# A nanobody on the helices and loops of a tRNA kinase

The surface this nanobody covers combines a hydrophobic patch, built from helices and neighbouring strands, with a rim of loops and charged side chains. It belongs to L-seryl-tRNA(Sec) kinase isoform 2, from the fish group Neopterygii.

Target sequence: MAAEEAAGVRRAPACLCVLCGLPATGKSTLARAVLCPAAQLGWRAAVVPYDELIPGQAFQTRAAEDGTRLQAMQTEWKLHRQAVLQGIDLFLKTPDVSAEQRSSCQIDGAAWERCIHLLLQQPGASDPSPSDRAPLVFLLDDNFYYPSMRYEVYQLARKYSLGFCQVYLHCDLESCISRNQSRPEPVPTEVIQEMVKRLEPPDPQRNSWEAQSISLNTADGSSKCDIQRVTELISSALRNPLSPVEDNTEQKVCQPPPLTPKSVSIRF

Starting binder: QVQLQESGGGLVQAGGSLRLSCAASGSISNLNFITWYRQAPGKQREWVATMYGSGGKFYASSVEGRFTLSRDNAKNTVYLQMNSLKPEDTAVYYCNLLRNLAFYWGQGTQVTVSS

The two are predicted to dock like this:
Amino acid sequence: MAAEEAAGVRRAPACLCVLCGLPATGKSTLARAVLCPAAQLGWRAAVVPYDELIPGQAFQTRAAEDGTRLQAMQTEWKLHRQAVLQGIDLFLKTPDVSAEQRSSCQIDGAAWERCIHLLLQQPGASDPSPSDRAPLVFLLDDNFYYPSMRYEVYQLARKYSLGFCQVYLHCDLESCISRNQSRPEPVPTEVIQEMVKRLEPPDPQRNSWEAQSISLNTADGSSKCDIQRVTELISSALRNPLSPVEDNTEQKVCQPPPLTPKSVSIRF
Amino acid sequence: QVQLQESGGGLVQAGGSLRLSCAASGSISNLNFITWYRQAPGKQREWVATMYGSGGKFYASSVEGRFTLSRDNAKNTVYLQMNSLKPEDTAVYYCNLLRNLAFYWGQGTQVTVSS
């Protein structure tokens, strides 16, 4: 009975793909460029734009401009990032959208509905079928500087047996600063320089849970080859979903290093 | 197990109206995400409209202003009111529900608009 019902209704594969990198490395541009190829592969893909979902996008810019206030604003920013993951968590359960909306008061509800609308607008590549398993792909568009930030996404992916992968976008500092100054709302140069000091890129050698990671140099923008590398990474993650694992690995990864602030601590 | 049933299709002359229904059964007490798609013979399936639990409604540009979503939560039913129908609207219309990463489809209901 239970085995037959499980075999008759199967969950679609899904993947959480983390984008990591400094401001102005082209994360949002790459994420959007992946959407058309994703649709051609029969995926339902959406960009989860943290800067649109977290109220007061200038809040992040102001915090980065004033180092003496960074810690208080980083605590509030952490709560908003957790609210984005709670929104994804509730979507994956889907038992009560009204509860999701109440809990998402910490994120922009209109932006959230727009994100989900784009996901559901895509019919997948398969013919209509009771067993439609067109994959779902979430491209998480934020900076994700620290392993702890990426680990939160990894834990969510584990909870639901999803694929997990990461794309690290980098370019030389001069290119980042130059590209940033051409943006409609540039981040102050001093903020970018401070972020370089704090960035801890994905490191599969130190963190086995980061094994599904690639690095892209985006100094000259993202190429067709880069987009293909991302879709191949996501395909691999979809084929290799995480499994819920008891606490042994989590004990070692979840223990944050002791913080000895020299000027500003941004560890949560 | 969720079952979806479309109804309300039929033959209508251009300029006419039909109301499609998508009724959910089984253990679903609330409709979270109901999406209408349509497929004309020999063409790819296309998105028509989506109803969200928040009350948000989104429409394809080809139907906006002519089609209207509504729902009856007590009956677990979403409606697609189709006005000012054109021959180009001729298709099999399917409703779809996403729940727990599983996609559920109805059997479809035929809409035929004669000129």
């Amino acid at each position: 009975m239970a085995a037959e019902e499980a075999a008759g209704v199967r969950r679609a594969p899904a993947c959480l793909c983390v984008l990591c990198g400094l401001p102005a490395t082209g994360k949002s541009t790459l994420a959007r460029a992946v959407l058309c190829p994703a649709a051609q592969l029969g995926w339902r893909a959406a960009v989860v734009p943290y800067d649109e979902l977290i109220p007061g996008q200038a809040f992040q810019t102001r915090a980065a401009e004033d180092g003496t206030r960074l810690q208080a604003m980083q605590t509030e920013w952490k709560l908003h990032r957790q609210a984005v993951l709670q929104g994804i968590d509730l979507f994956l359960k889907t038992p009560d959208v009204s509860a999701e909306q109440r809990s998402s008061c910490q994120i922009d509800g209109a932006a959230w509905e727009r994100c989900i609308h784009l996901l559901l607008q895509q019919p997948g590549a398969s013919d209509p079928s009771p067993s439609d398993r067109a994959p779902l792909v979430f491209l998480l568009d934020d900076n994700f500087y620290y392993p702890s930030m990426r680990y939160e996404v990894y834990q969510l992916a584990r909870k639901y047996s999803l694929g997990f992968c990461q794309v690290y976008l980098h370019c030389d500092l001069e290119s980042c600063i130059s590209r940033n100054q051409s943006r409609p709302e540039p981040v102050p140069t001093e903020v970018i320089q401070e972020m370089v000091k704090r960035l801890e890129p994905p490191d599969p050698q130190r963190n086995s849970w980061e094994a599904q990671s690639i690095s892209l140099n985006t100094a000259d923008g993202s190429s067709k080859c880069d987009i293909q590398r991302v879709t191949e990474l996501i395909s691999s993650a979809l084929r290799n979903p995480l499994s819920p694992v008891e606490d042994n690995t989590e004990q070692k990864v979840c223990q944050p290093p002791p913080l000895t602030p020299k000027s500003v601590s941004i560890r949560f | 197990q969720v079952q979806l049933q479309e109804s309300g299709g039929g033959l209508v002359q251009a300029g006419g109206s039909l109301r499609l229904s998508c009724a959910a059964s089984g253990s679903i007490s609330n409709l979270n995400f109901i999406t209408w798609y349509r497929q004309a013979p020999g063409k790819q399936r296309e998105w028509v409209a989506t109803m969200y639990g928040s009350g948000g409604k989104f429409y394809a540009s080809s139907v906006e202003g002519r089609f209207t979503l509504s729902r009856d939560n007590a009956k677990n039913t979403v409606y697609l009111q189709m006005n000012s129908l054109k021959p180009e609207d001729t298709a099999v219309y399917y409703c779809n529900l996403l729940r727990n990463l599983a996609f559920y489809w109805g059997q479809g209901t035929q809409v035929t608009v004669s000129s």

Nothing here is measured in a lab: both the structures and the outcomes are computed predictions. Residues are numbered sequentially along each chain, without an antibody numbering scheme.

All three of the binder's CDR loops reach the target, as does part of its framework. Each design applies script-chosen substitutions to the best binder so far, the incumbent, and is compared with it.

## CDR3 and the hydrophobic patch

The first substitution is A102D, in CDR3, where the alanine just grazes target V9, R10 and R11. After A102D, the binder shows a large loss in predicted affinity, and the starting design stays. The variant has no reliable pose to inspect. Despite the nearby arginines, a carboxylate may cost too much to pull out of water beside target V9.

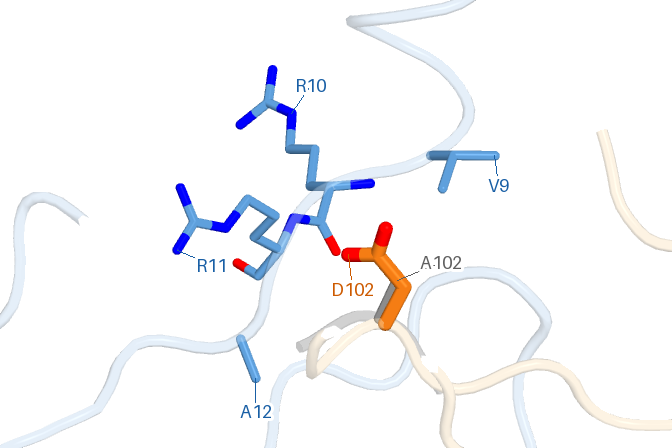
A102D laid onto the earlier pose, with the old side chain in gray, the new one in orange and target V9, R10, R11 and A12 in blue. In every panel, a dashed line is a polar contact in that particular model; the text counts only contacts that most of the models share.

Next door, F103M replaces a ring that rests against target A12, R44, D132 and L136. Introduced into the binder, it severely compromises predicted affinity and is dropped. No dependable binding arrangement emerges. Methionine is hydrophobic too, so the site probably depends on the ring's flat, rigid shape.

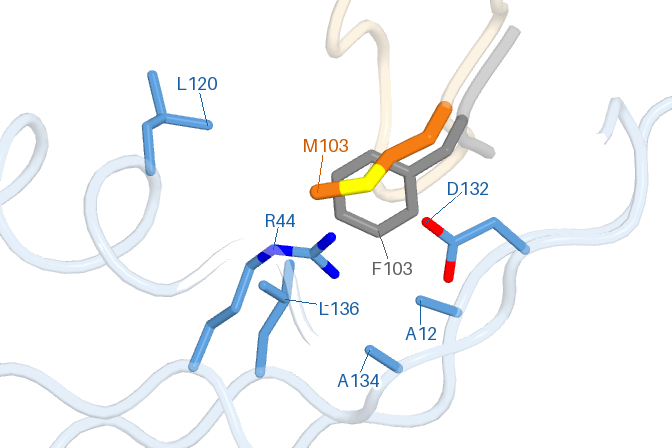
F103M among target A12, R44, D132 and L136.

F33Y in CDR1 comes together with L98K in CDR3. Both original residues contact target F91 and L120, while F33 also reaches target I116 and L98 reaches target L136. What the pair does is sharply reduce modelled binding, so the incumbent stands. The variant cannot be placed with confidence. Burying a lysine's charge is a plausible cause, though this design alone cannot separate the substitutions.

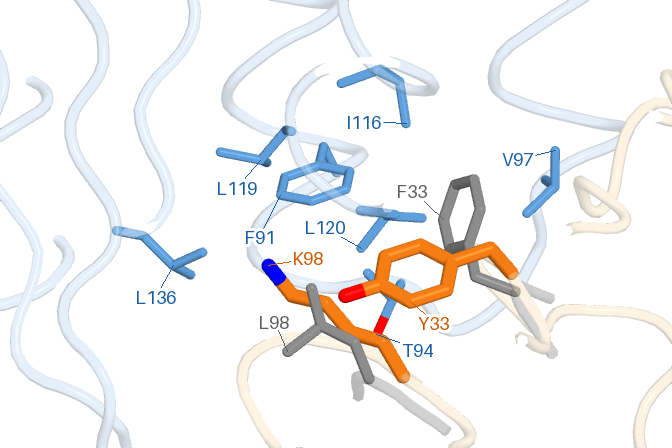
F33Y and L98K laid onto the earlier pose, near target F91, I116, L120 and L136.

Another design pairs F33Y with A102V, changing the ring on target F91, I116 and L120 and the alanine beside target V9. After these substitutions, the binder gains predicted affinity, and both are carried forward. Y33 keeps the same partners and V102 settles against target V9 and R11, although binder L98 loses touch with target L120. Valine's extra nonpolar bulk may help, but the credit belongs to the pair. Since tyrosine is tolerated here, L98K looks the likelier cause of the previous loss.

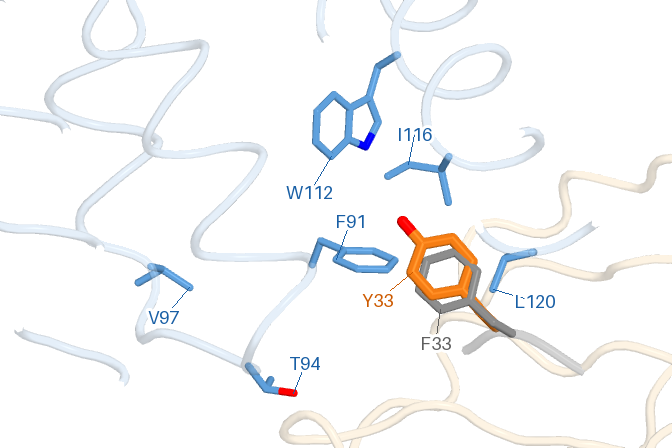
F33Y beside target F91, W112, I116 and L120.

## CDR2 and the edge of CDR3

In CDR2, Y52E and F58L replace two aromatics on a target helix. In the incumbent, Y52 leans on target E113, and F58 on E113 and H117. Together the substitutions give a far weaker computed affinity, and neither is kept. The pose is too uncertain to read. A glutamate could be repelled by target E113, and removing both rings probably gives up useful packing.

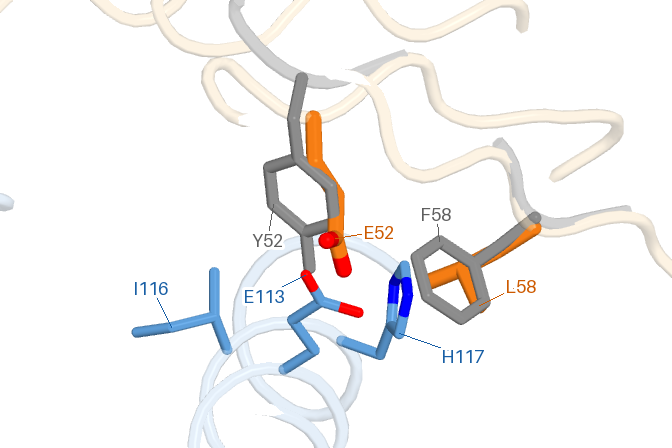
Y52E and F58L laid onto the earlier pose, facing target E113, I116 and H117.

N100G removes the side chain of a CDR3 residue whose backbone hydrogen-bonds to that of target L92. Its effect is to boost predicted binding, making this the new incumbent. G100 only brushes target F91, L92 and T94, while binder L98 regains target L120. Binder F58 and F103 lose contact with target E113 and D132, respectively, and binder R45 approaches the like-charged target R44. These mixed changes do not explain the gain, though glycine may let the loop sit with less strain.

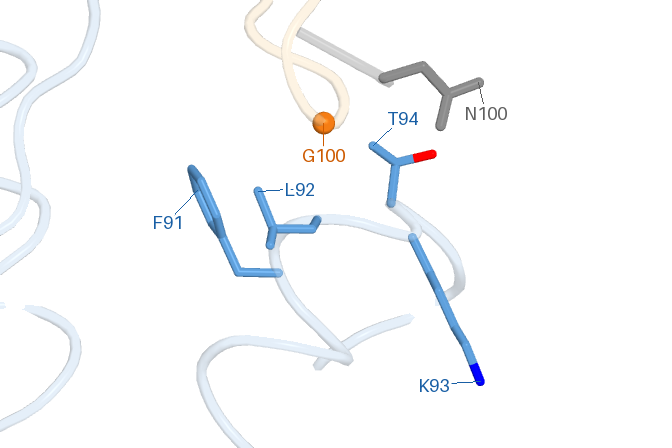
N100G beside target F91, L92, K93 and T94.

T35R in CDR1 and G100T in CDR3 alter two lightly engaged residues, the threonine near target L120 and the glycine near target L92. After both, the binder loses predicted affinity, so the incumbent remains. The pose shifts, with R35 lying against target L120 but close to the positive target R44, and T100 making only glancing contact. Binder F103 recovers target D132, but Y33 leaves target F91 and framework Y37 loses its hydrogen bond to the backbone of target L120. Repulsion, crowding or a stiffer loop could each be responsible.

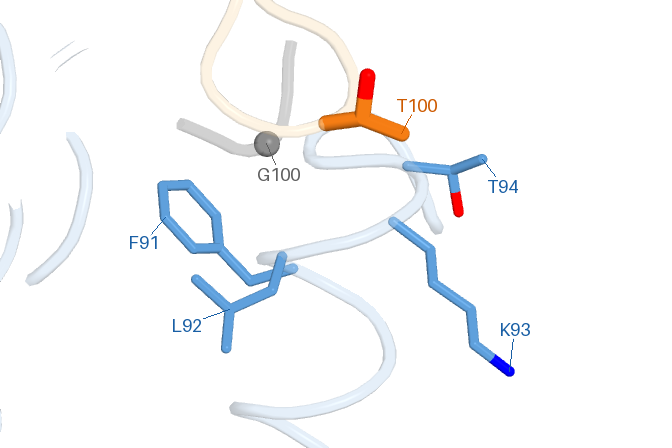
G100T beside target F91, L92, K93 and T94.

Back in CDR2, Y52F removes the hydroxyl from a tyrosine that now contacts target E113, I116 and H117 and hydrogen-bonds to the H117 backbone. Introduced into the binder, it improves expected affinity and is kept. F52 holds the same packing without the hydrogen bond. Binder F58 picks up target E113 and R114, and binder R99 forms a salt bridge with target D96. The ring seems to be what matters, and the hydroxyl's bond may not have repaid the cost of burying it.

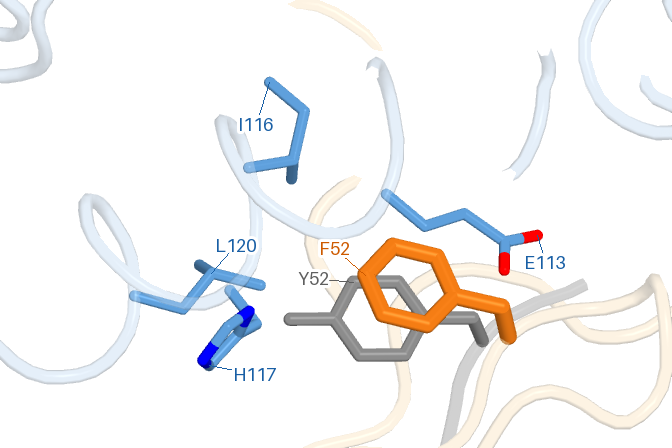
Y52F against target E113, I116, H117 and L120.

G56S adds a small polar side chain to CDR2, where glycine skims target E113. What it does, basically, is leave predicted binding as it was, and G56 stays. The serine hydrogen-bonds to target E113, while binder F58 lets go of target E113 and R114. The changes may simply cancel.

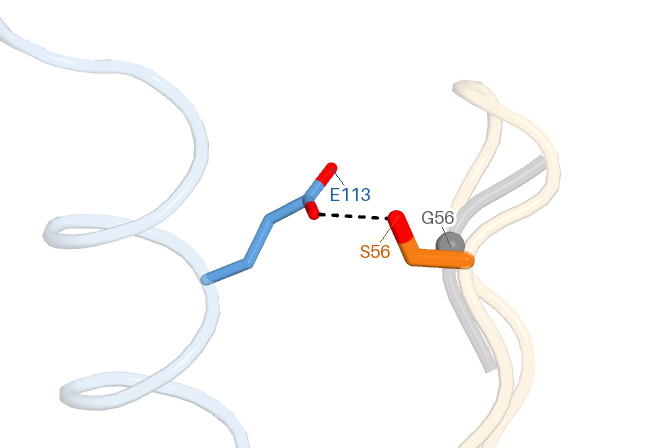
G56S next to target E113.

## The charged rim

F103E puts an acid in place of the CDR3 ring that now sits on target A12, R44 and L136. After this substitution, predicted affinity falls, and the phenylalanine is retained. E103 forms a salt bridge with target R44, which also gains a hydrogen bond from binder Y37. However, the ring's packing disappears, as does the bridge between binder R99 and target D96. Charge pairing apparently makes up only partly for the missing ring.

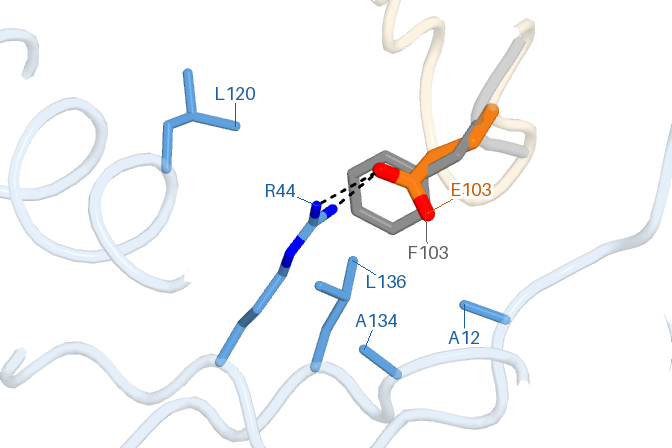
F103E among target A12, R44, A134 and L136.

F58Y changes the CDR2 ring on target E113, R114 and H117, while R99Q changes the CDR3 arginine paired with target D96. Introduced together, they roughly conserve computed affinity and are not adopted. Y58 keeps target E113 and H117 but loses R114, Q99 hardly engages the target, and binder S29 gains contact with target P95. The salt bridge seems dispensable, unless the other changes compensate for it.

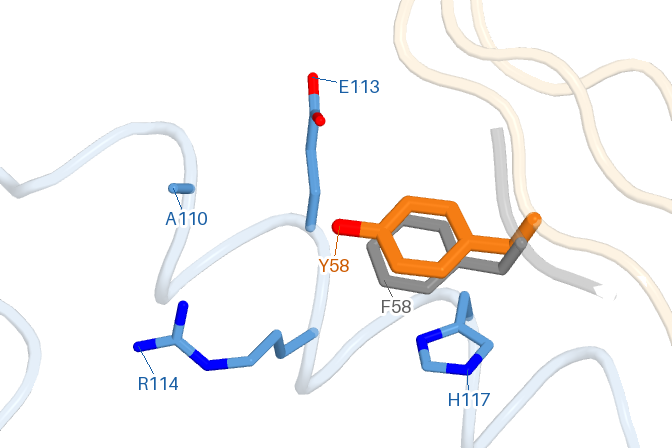
F58Y alongside target A110, E113, R114 and H117.

In CDR1, N30D puts a negative charge on a residue that lies against target D96. This leaves modelled binding about where it was, so N30 remains. D30 makes a salt bridge with target R102 instead, and binder Y33 gains a hydrogen bond to target W112. Such polar contacts may add little because water competes for the same groups.

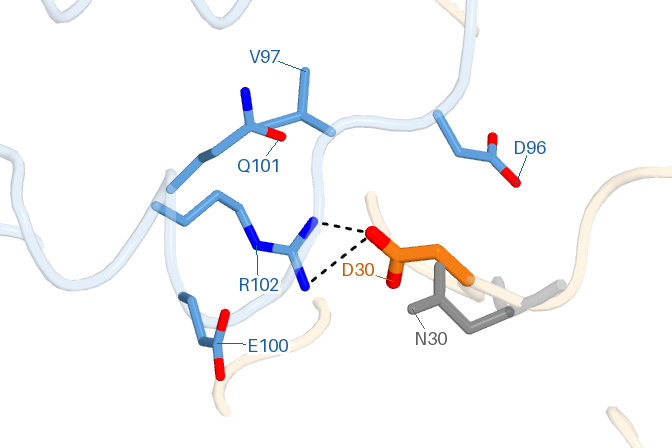
N30D near target D96, V97 and R102.

## The strands and the flanking loops

T35Y enlarges the CDR1 threonine at the fringe of target L120, and F103L replaces the CDR3 ring on target A12, R44 and L136. After the pair, the binder shows lower predicted affinity, and both are discarded. Y35 presses against target L120, but L103 only grazes target R44, D132 and R133. Binder N32 gains a hydrogen bond to the backbone of target V97, while framework W105 loses its bond to target D132 and binder F58 slips off target E113 and R114. Lost packing at position 103 would fit the earlier results there, although T35Y may contribute.

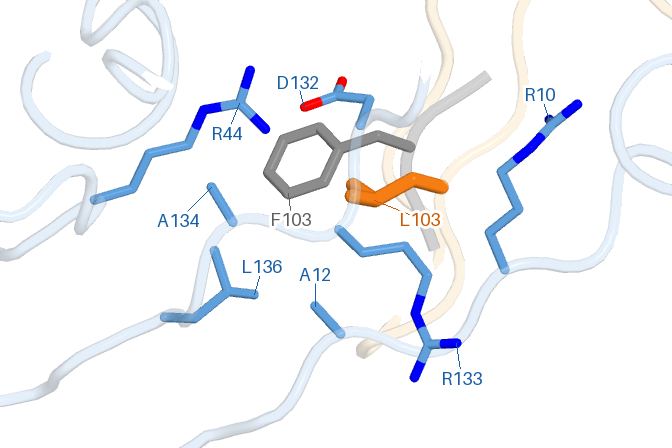
F103L among target A12, R44, D132, R133 and L136.

S29N lengthens a CDR1 residue that hydrogen-bonds to target D96. Introduced into the binder, it gives much the same expected affinity, and the incumbent is unchanged. N29 makes no lasting contact with the target, which suggests that the serine's bond is worth little.

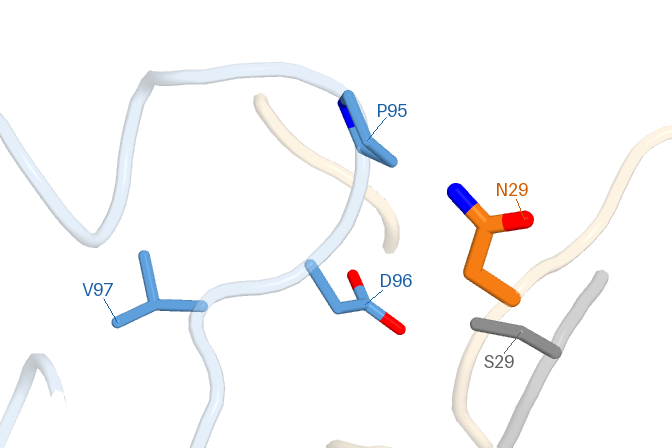
S29N near target P95, D96 and V97.

L101Y replaces a CDR3 leucine nestled among target R11, A14, L92 and L136, with its backbone bonded to that of target A12. What this does is greatly reduce predicted binding, so the leucine stays. Y101 keeps the backbone bond and target R11 and L92, and reaches target L162 and the Y160 backbone, but gives up A14 and L136. The tyrosine is probably too long and flat for the hollow that leucine fills.

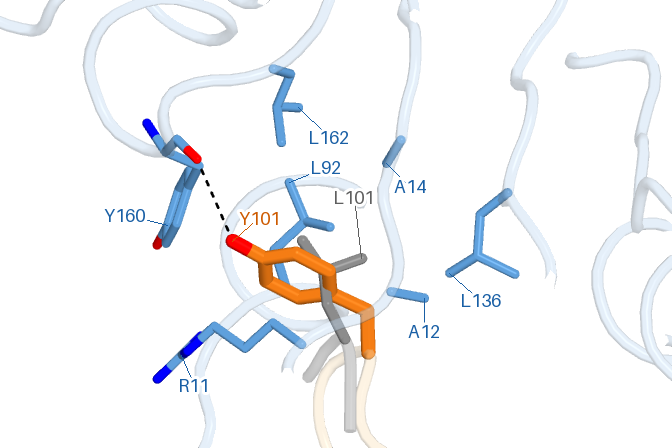
L101Y among target R11, A14, L92, L136, Y160 and L162.

## The whole interface

The best design carries F33Y, Y52F, N100G and A102V, and is predicted to bind far better than the starting nanobody, with a confidently modelled interface.

Final binder: QVQLQESGGGLVQAGGSLRLSCAASGSISNLNYITWYRQAPGKQREWVATMFGSGGKFYASSVEGRFTLSRDNAKNTVYLQMNSLKPEDTAVYYCNLLRGLVFYWGQGTQVTVSS

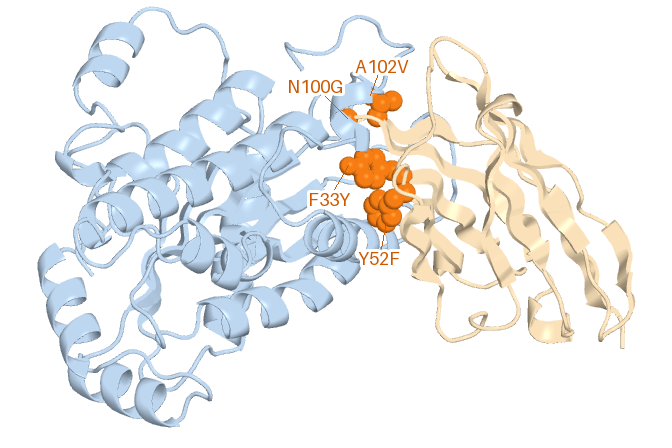
The final complex, with the target in pale blue, the binder in pale orange and the side chains that differ from the start as orange spheres.

The predictions favor well-fitted hydrophobic side chains at the core. In CDR3, that means leucines at 98 and 101 and phenylalanine at 103, covering target F91, L92, L120 and L136, with glycine at 100. Tyrosine at binder position 33 and valine at 102 are favored as a pair. In CDR2, the predictions favor aromatic rings against the helix bearing target E113 and H117: phenylalanine at 52, and phenylalanine or perhaps tyrosine at 58. Framework Y37, R45, W47, Y94 and W105 cover the target stretch from H117 to D132, though no substitution tests them.

New polar contacts from binder positions 30 and 56 bring no clear predicted gain. The changes to avoid are an acid at 102, tyrosine at 101 and loss of the ring at 103, even in exchange for a salt bridge. Charges at 52 or 98 and bulky residues at 35 also look unfavorable, on the weaker evidence of paired substitutions.